How do you grip a greasy surface with polar groups threaded through it? This site on the XisI protein from Cyanophyceae offers helices rich in leucine and methionine, alongside loops with exposed backbone. A binder has to cover the hydrocarbon while compensating any polar group it cuts off from water.

Our candidate is a 74-residue minibinder. Each mutant is made from the best design so far, the incumbent, and all mutations are in the binder. Every structure and outcome here is a model's prediction, untested by experiment.

The target: MDELEQYRTIIKTLLSEFTTRQYANPDILELQNKTVFDTTQDHYVVMSDGWKKNGSRMHGCLMDIQIINGKVWIQLDGTEYGIALDLMEAGIPMLLIKNNLAILLSQFPIT

The starting binder: MSITIQQAIDASAIEDEVHKKVLQNPEFGKKLAANKDSAEGFIEVLFEILKDEPKLKAKVDSDMAEIMIHFLFN

Computed backbone of the complex, before any changes:
Amino acid sequence: MDELEQYRTIIKTLLSEFTTRQYANPDILELQNKTVFDTTQDHYVVMSDGWKKNGSRMHGCLMDIQIINGKVWIQLDGTEYGIALDLMEAGIPMLLIKNNLAILLSQFPIT
Amino acid sequence: MSITIQQAIDASAIEDEVHKKVLQNPEFGKKLAANKDSAEGFIEVLFEILKDEPKLKAKVDSDMAEIMIHFLFN
């Protein structure tokens, strides 16, 4: 298994855990997490949905991870604990993982 | 470059706070990028950014600066 395919497997495995864990939120009825994986574009998403107590739809992205040019970009991490350490412990080198600061700095002027 | 798990935890904590500060003051981001080739210069900018965060500032040394430069700009 090449390294990139190993990283894809790690990402899919970790993100799939959000669909099997019980995430109770007393403010959201019928809370569900669902994965959307596009291995052609290396775009890995967890969507969260449910109903607020006032009857409006709760629907949003919980996790958004992309592989771009061999780097693992954590575009959105909706967890309080942070998923980057889980990715590293599963075998993705820290130097390949791009966090919020790396994303923000990549958007500043090219120097 | 290899790093320890503790270095990864410390770098992540520093980078989370720096992210908040750069959002509030984008000049900090420009200063960090301008010093990406000098650990000493990068440290000086980090000390400015973290002036009100002594626990995080205490974690900044030349090894941590080299780790962060590599991580953020490579």

True or false: changing glutamate 15 to isoleucine and leucine 72 to glutamine strengthens binding? False; predicted binding gets weaker. Glu15, in the first helix, hydrogen-bonds to target Asn99, while Leu72, in the last, nestles against target Leu101, Ala102 and Leu105. The mutant cannot be placed reliably, but either swap plausibly spoils a chemical match.

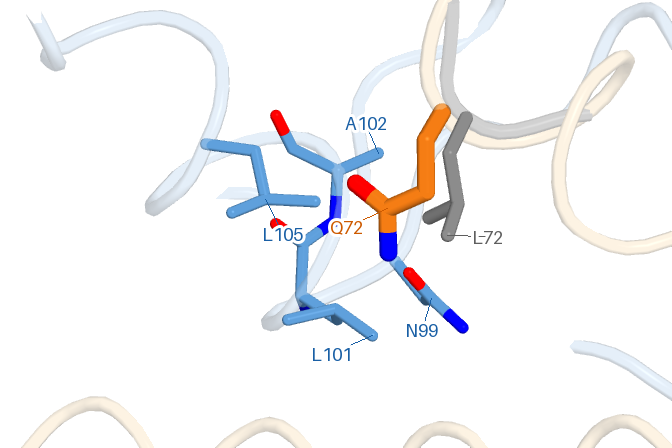
Leucine 72 to glutamine, overlaid on the earlier pose, with the old side chain gray, the new orange, and target Asn99, Leu101, Ala102 and Leu105 blue. Dashes in these pictures mark polar contacts in a single prediction; the text goes by what most predictions agree on, which may be fewer bonds.

If we changed methionine 1 to leucine, isoleucine 3 to valine and phenylalanine 47 to lysine, would the binder lose grip? Yes, its predicted grip would loosen. Met1 and Ile3, in the opening loop, touch target Leu95 and Met94 respectively. Phe47, in the third helix, has no steady target contact, so lysine might disturb the binder's own fold, though the new pose is uncertain.

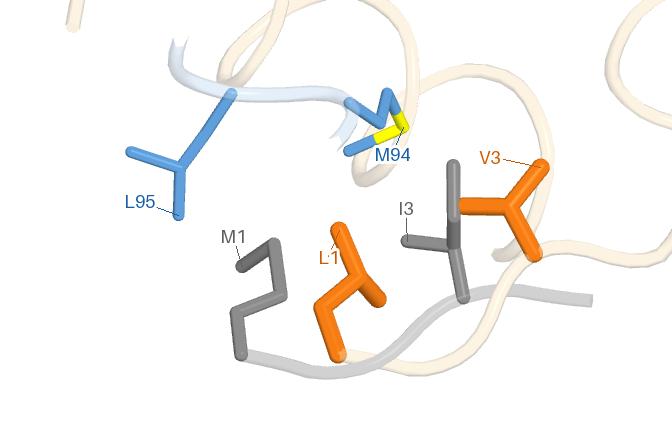
Methionine 1 to leucine and isoleucine 3 to valine, beside target Met94 and Leu95.

Any binding penalty from methionine 1 to leucine, isoleucine 3 to valine and phenylalanine 71 to asparagine? None; it's a large predicted bonus, and this becomes the incumbent. In the last helix, Asn71 gives up the ring's contacts with target Leu95 and Asn99, keeping Met94 and a backbone hydrogen bond to Lys98. Binder Val3 joins Leu1 on target Leu95, and binder Ile67 reaches target Met94. Removing the ring may let its neighbors settle closer, although no mutation is tested alone.

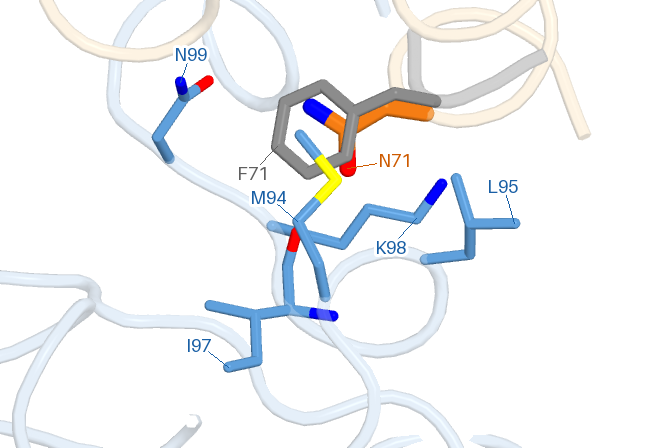
Phenylalanine 71 to asparagine, among target Met94, Leu95, Ile97, Lys98 and Asn99.

Does changing histidine 19 to methionine and asparagine 74 to glutamine reduce the binder's hold? Yes, the modelled hold is greatly reduced. Position 19, in the first helix, still meets target Asn100, Leu101 and Leu104, and the binder's last residue keeps its backbone hydrogen bond to target Lys71. The contacts leave this loss unexplained.

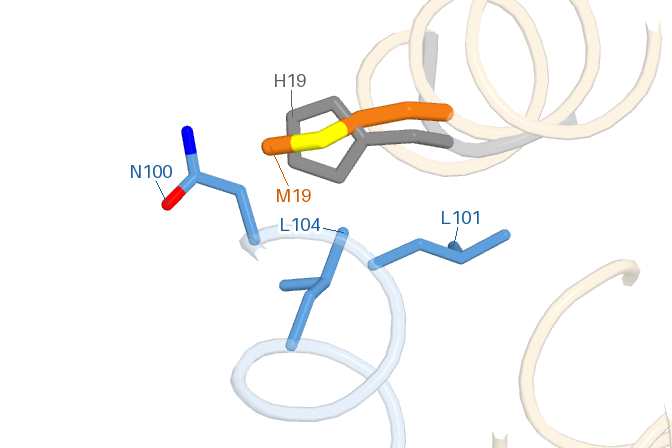
Histidine 19 to methionine, beside target Asn100, Leu101 and Leu104.

Do alanine 8 to isoleucine and glutamate 15 to aspartate impair binding? Yes, predicted binding is badly impaired, with no dependable pose. Ala8, in the first helix, sits against target Met88 and Met94, where isoleucine may not fit. Aspartate keeps the charge but may fall short of target Asn99.

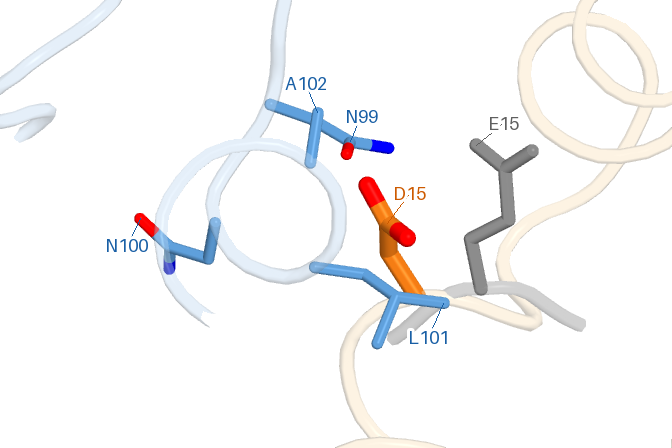
Glutamate 15 to aspartate, overlaid on the earlier pose near target Asn99 and Leu101.

True or false: leucine 1 to methionine, glutamate 15 to glutamine and asparagine 71 to phenylalanine strengthen binding? False; computed binding gets much weaker. Met1 and Gln15 preserve their predecessors' contacts, and Phe71 adds target Leu95, Ile97 and Asn99. Touching more is evidently not enough; the returning ring or the lost charge could be responsible.

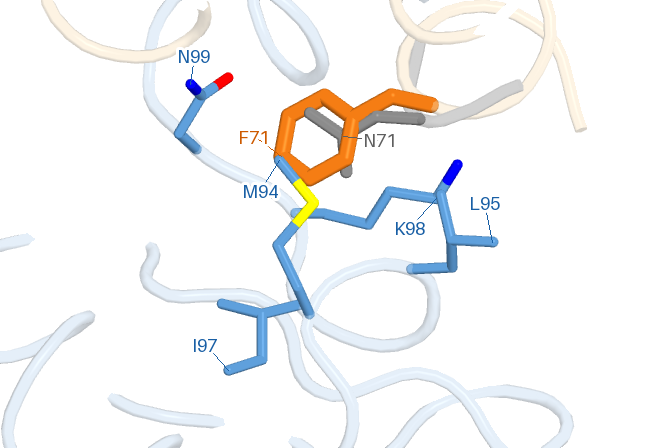
Asparagine 71 to phenylalanine, among target Met94, Leu95, Ile97, Lys98 and Asn99.

With isoleucine 5 to lysine and histidine 70 to glutamate, would the binder lose grip? No, its predicted grip would tighten, and both mutations carry forward. Ile5, in the first helix, has no stable partner, whereas Lys5 forms a salt bridge with target Glu89. Position 70, in the last helix, stays against target Leu95. The charge pair is a likely contributor, though it is not isolated.

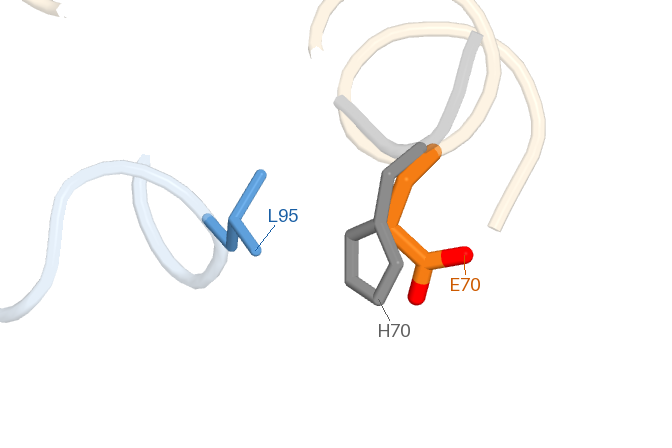
Histidine 70 to glutamate, beside target Leu95.

Any penalty from valine 18 to histidine and glutamate 70 to aspartate? Yes, a heavy predicted penalty. Val18, in the first helix, rests on target Leu101, and Glu70 on target Leu95. Polar histidine and shorter aspartate may cover these leucines poorly, but the mutant's placement is unresolved.

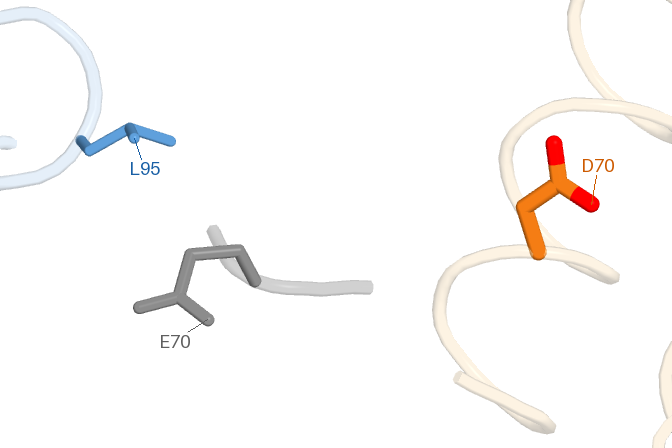
Glutamate 70 to aspartate, overlaid on the earlier pose beside target Leu95.

Might lysine 5 to aspartate, valine 18 to tryptophan and asparagine 71 to isoleucine reduce the hold? Yes, the expected hold is sharply reduced. Without a trustworthy pose, we can only infer why: aspartate could repel target Glu89, tryptophan could crowd target Leu101, and branched isoleucine could sit awkwardly by target Met94.

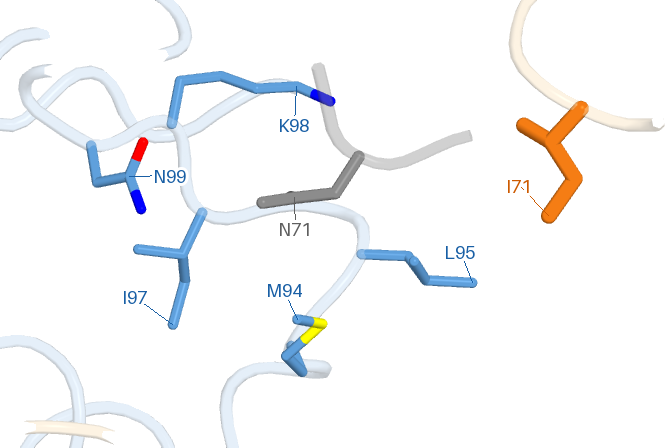
Asparagine 71 to isoleucine, overlaid on the earlier pose near target Met94, Ile97 and Lys98.

Do serine 12 to leucine and lysine 30 to arginine impair binding? No, they improve predicted binding and join the incumbent. Ser12, in the first helix, makes no lasting contact, but leucine reaches target Ala84 and Leu85, probably burying more hydrocarbon. Position 30, in the second helix, stays on target Phe108. Binder Asn71 also gains hydrogen bonds to the backbone of target Met94 and Ile97.

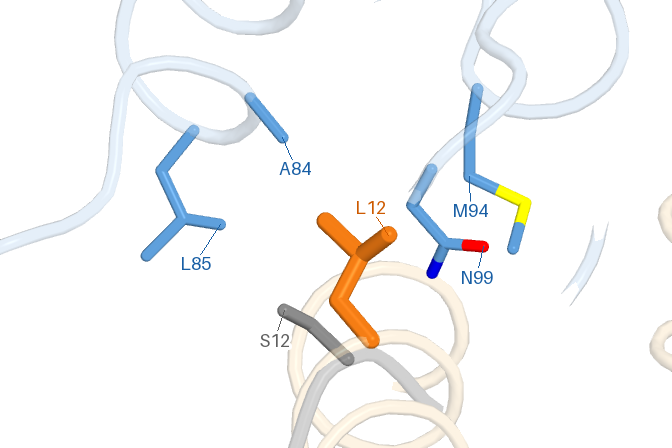
Serine 12 to leucine, with target Ala84, Leu85, Met94 and Asn99.

True or false: alanine 8 to isoleucine and glutamate 15 to arginine strengthen binding? False; predicted binding gets far weaker, and no convincing pose emerges. Arginine puts a longer, oppositely charged side chain where glutamate bonds to target Asn99. Isoleucine 8 has now appeared in two large losses, so crowding at target Met88 and Met94 is equally plausible.

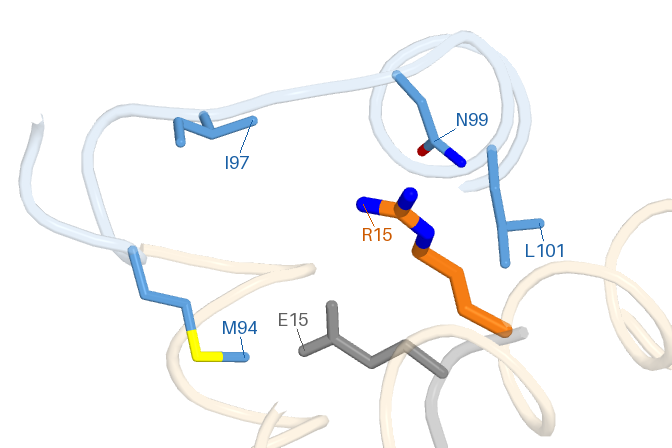
Glutamate 15 to arginine, with target Met94, Ile97, Asn99 and Leu101.

Would leucine 1 to proline and alanine 33 to lysine loosen the grip? No, the modelled grip stays about the same, so the incumbent stands. Ala33, in the second helix, only grazes target Ile110; lysine lies against target Phe108 and hydrogen-bonds to its backbone and that of Leu105. Proline largely lets go of target Leu95, perhaps cancelling that gain.

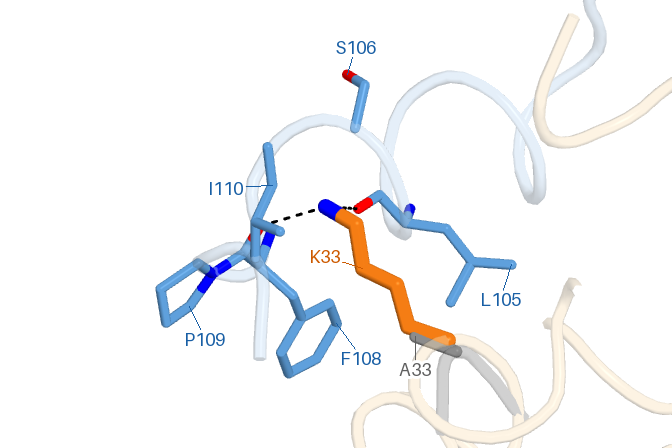
Alanine 33 to lysine, near target Leu105, Phe108 and Ile110.

Any penalty from histidine 19 to lysine and arginine 30 to lysine? Yes, a predicted penalty. Lys30 still touches target Phe108, and binder Ile9 picks up target Leu85, but position 19 loses target Leu104. Histidine's flat ring may suit that surface better than a flexible chain, which would also fit the methionine result.

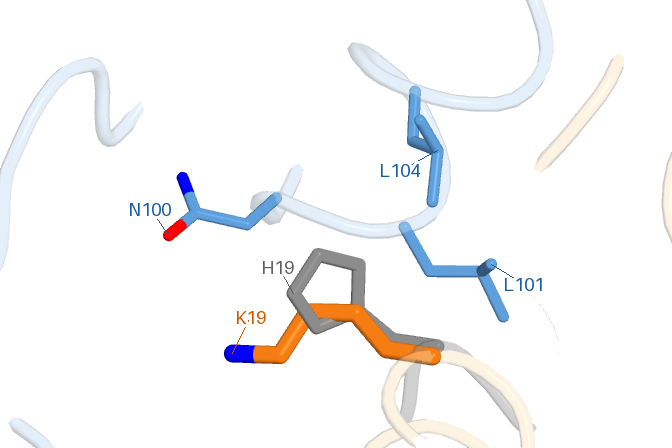
Histidine 19 to lysine, beside target Asn100, Leu101 and Leu104.

Do leucine 12 to threonine and glutamate 15 to tryptophan reduce the hold? Yes, the computed hold drops steeply. Threonine keeps target Leu85 but loses Ala84. Tryptophan spreads across target Met88, Met94, Asn99 and Leu101, forfeiting the Asn99 hydrogen bond. Binder Val3 gains target Met94 while binder Ala8 loses target Met88, suggesting that the bulk displaces existing packing.

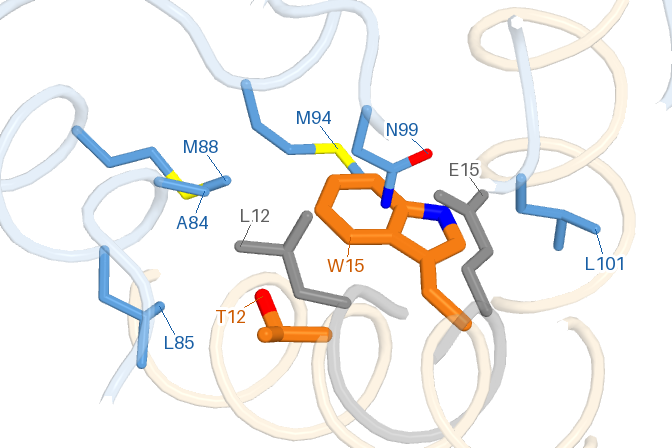
Glutamate 15 to tryptophan and leucine 12 to threonine, with target Ala84, Leu85, Met88 and Asn99.

Do leucine 12 to glutamate and asparagine 71 to leucine impair binding? Yes, predicted binding is impaired. Glu12 merely brushes the area around target Leu85. Leu71 adds target Leu95, but its side chain cannot hydrogen-bond to the backbone of target Met94 and Ile97, and binder Glu15 loses its bond to target Asn99. New contacts from binder Ile9 to target Leu85 and binder Glu70 to target Lys98 apparently cannot compensate.

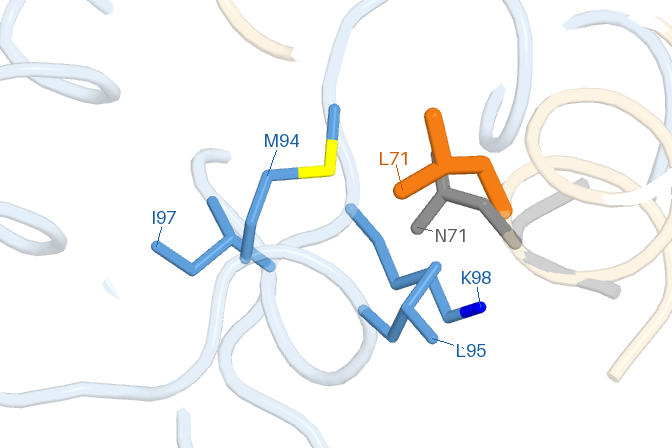
Asparagine 71 to leucine, among target Met94, Leu95, Ile97 and Lys98.

True or false: valine 3 to histidine, lysine 5 to isoleucine and leucine 23 to tyrosine strengthen binding? False; modelled binding gets much weaker. Position 3 shifts from target Leu95 to Met94, the salt bridge to target Glu89 disappears, and Tyr23, in the first helix, only skims target Leu104, which leucine lies against. Binder Asn71 also loses its bonds to target Met94 and Ile97, so the blame may be shared.

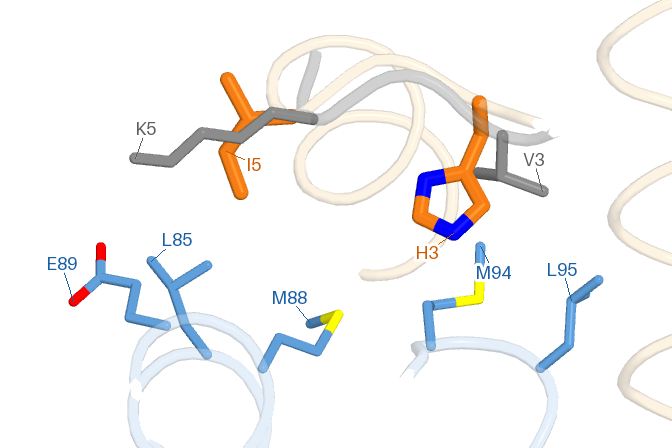
Valine 3 to histidine and lysine 5 to isoleucine, with target Leu85, Glu89, Met94 and Leu95.

If we changed arginine 30 to asparagine and glutamate 70 to glutamine, would the binder lose grip? No, its predicted grip is essentially unchanged, and the incumbent stays. Asn30 trades target Phe108 for Pro109 and Ile110, hydrogen-bonding to the latter's backbone. Gln70 still rests on target Leu95, suggesting that a negative charge is dispensable here.

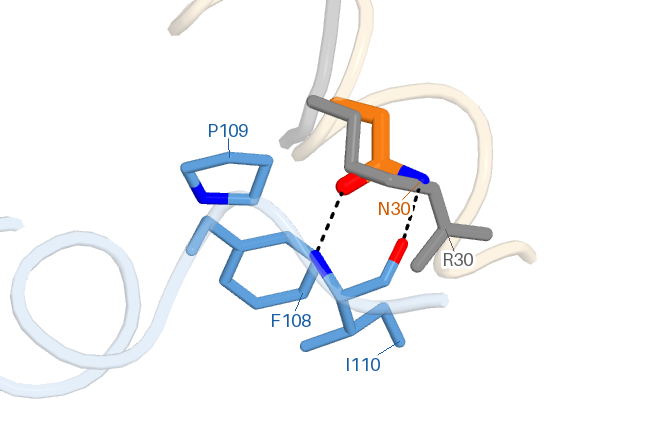
Arginine 30 to asparagine, beside target Phe108, Pro109 and Ile110.

The best design overall carries Leu1, Val3, Lys5, Leu12, Arg30, Glu70 and Asn71. It is predicted to bind far better than the start, with a confidently modelled interface.

Its sequence: LSVTKQQAIDALAIEDEVHKKVLQNPEFGRKLAANKDSAEGFIEVLFEILKDEPKLKAKVDSDMAEIMIENLFN

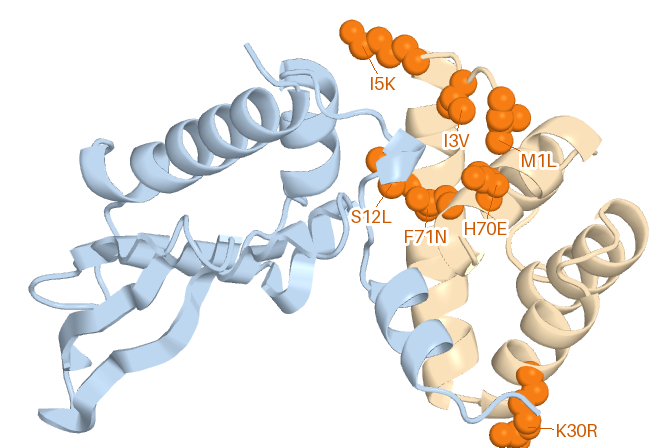
The final complex, with the target pale blue, the binder pale orange and side chains that differ from the start as orange spheres.

What does this target want? Since mutations came in groups, the lessons are inferences. Along the binder's first helix, the predictions favor hydrocarbon cut to size: small Ala8 against the target's methionines, Leu12 on target Ala84 and Leu85, and Val18, Val22 and Leu23 over target Leu101, Leu104 and Phe108. Binder Leu72 and Phe73 cover target Leu105, while binder Leu1 and Val3 cover target Leu95.

Among those greasy contacts, the predictions favor well-placed polar groups: a positive charge at 5 for target Glu89, glutamate at 15 for target Asn99, histidine at 19, and a small amide at 71 for the target's backbone. Binder positions 1, 30 and 33 look more forgiving, and 70 accepts glutamate or glutamine. The changes to avoid appear to be extra bulk at 8, 15, 18 or 23, polar residues at 12 or 72, and hydrophobic replacements for the polar partners at 5, 15 and 71.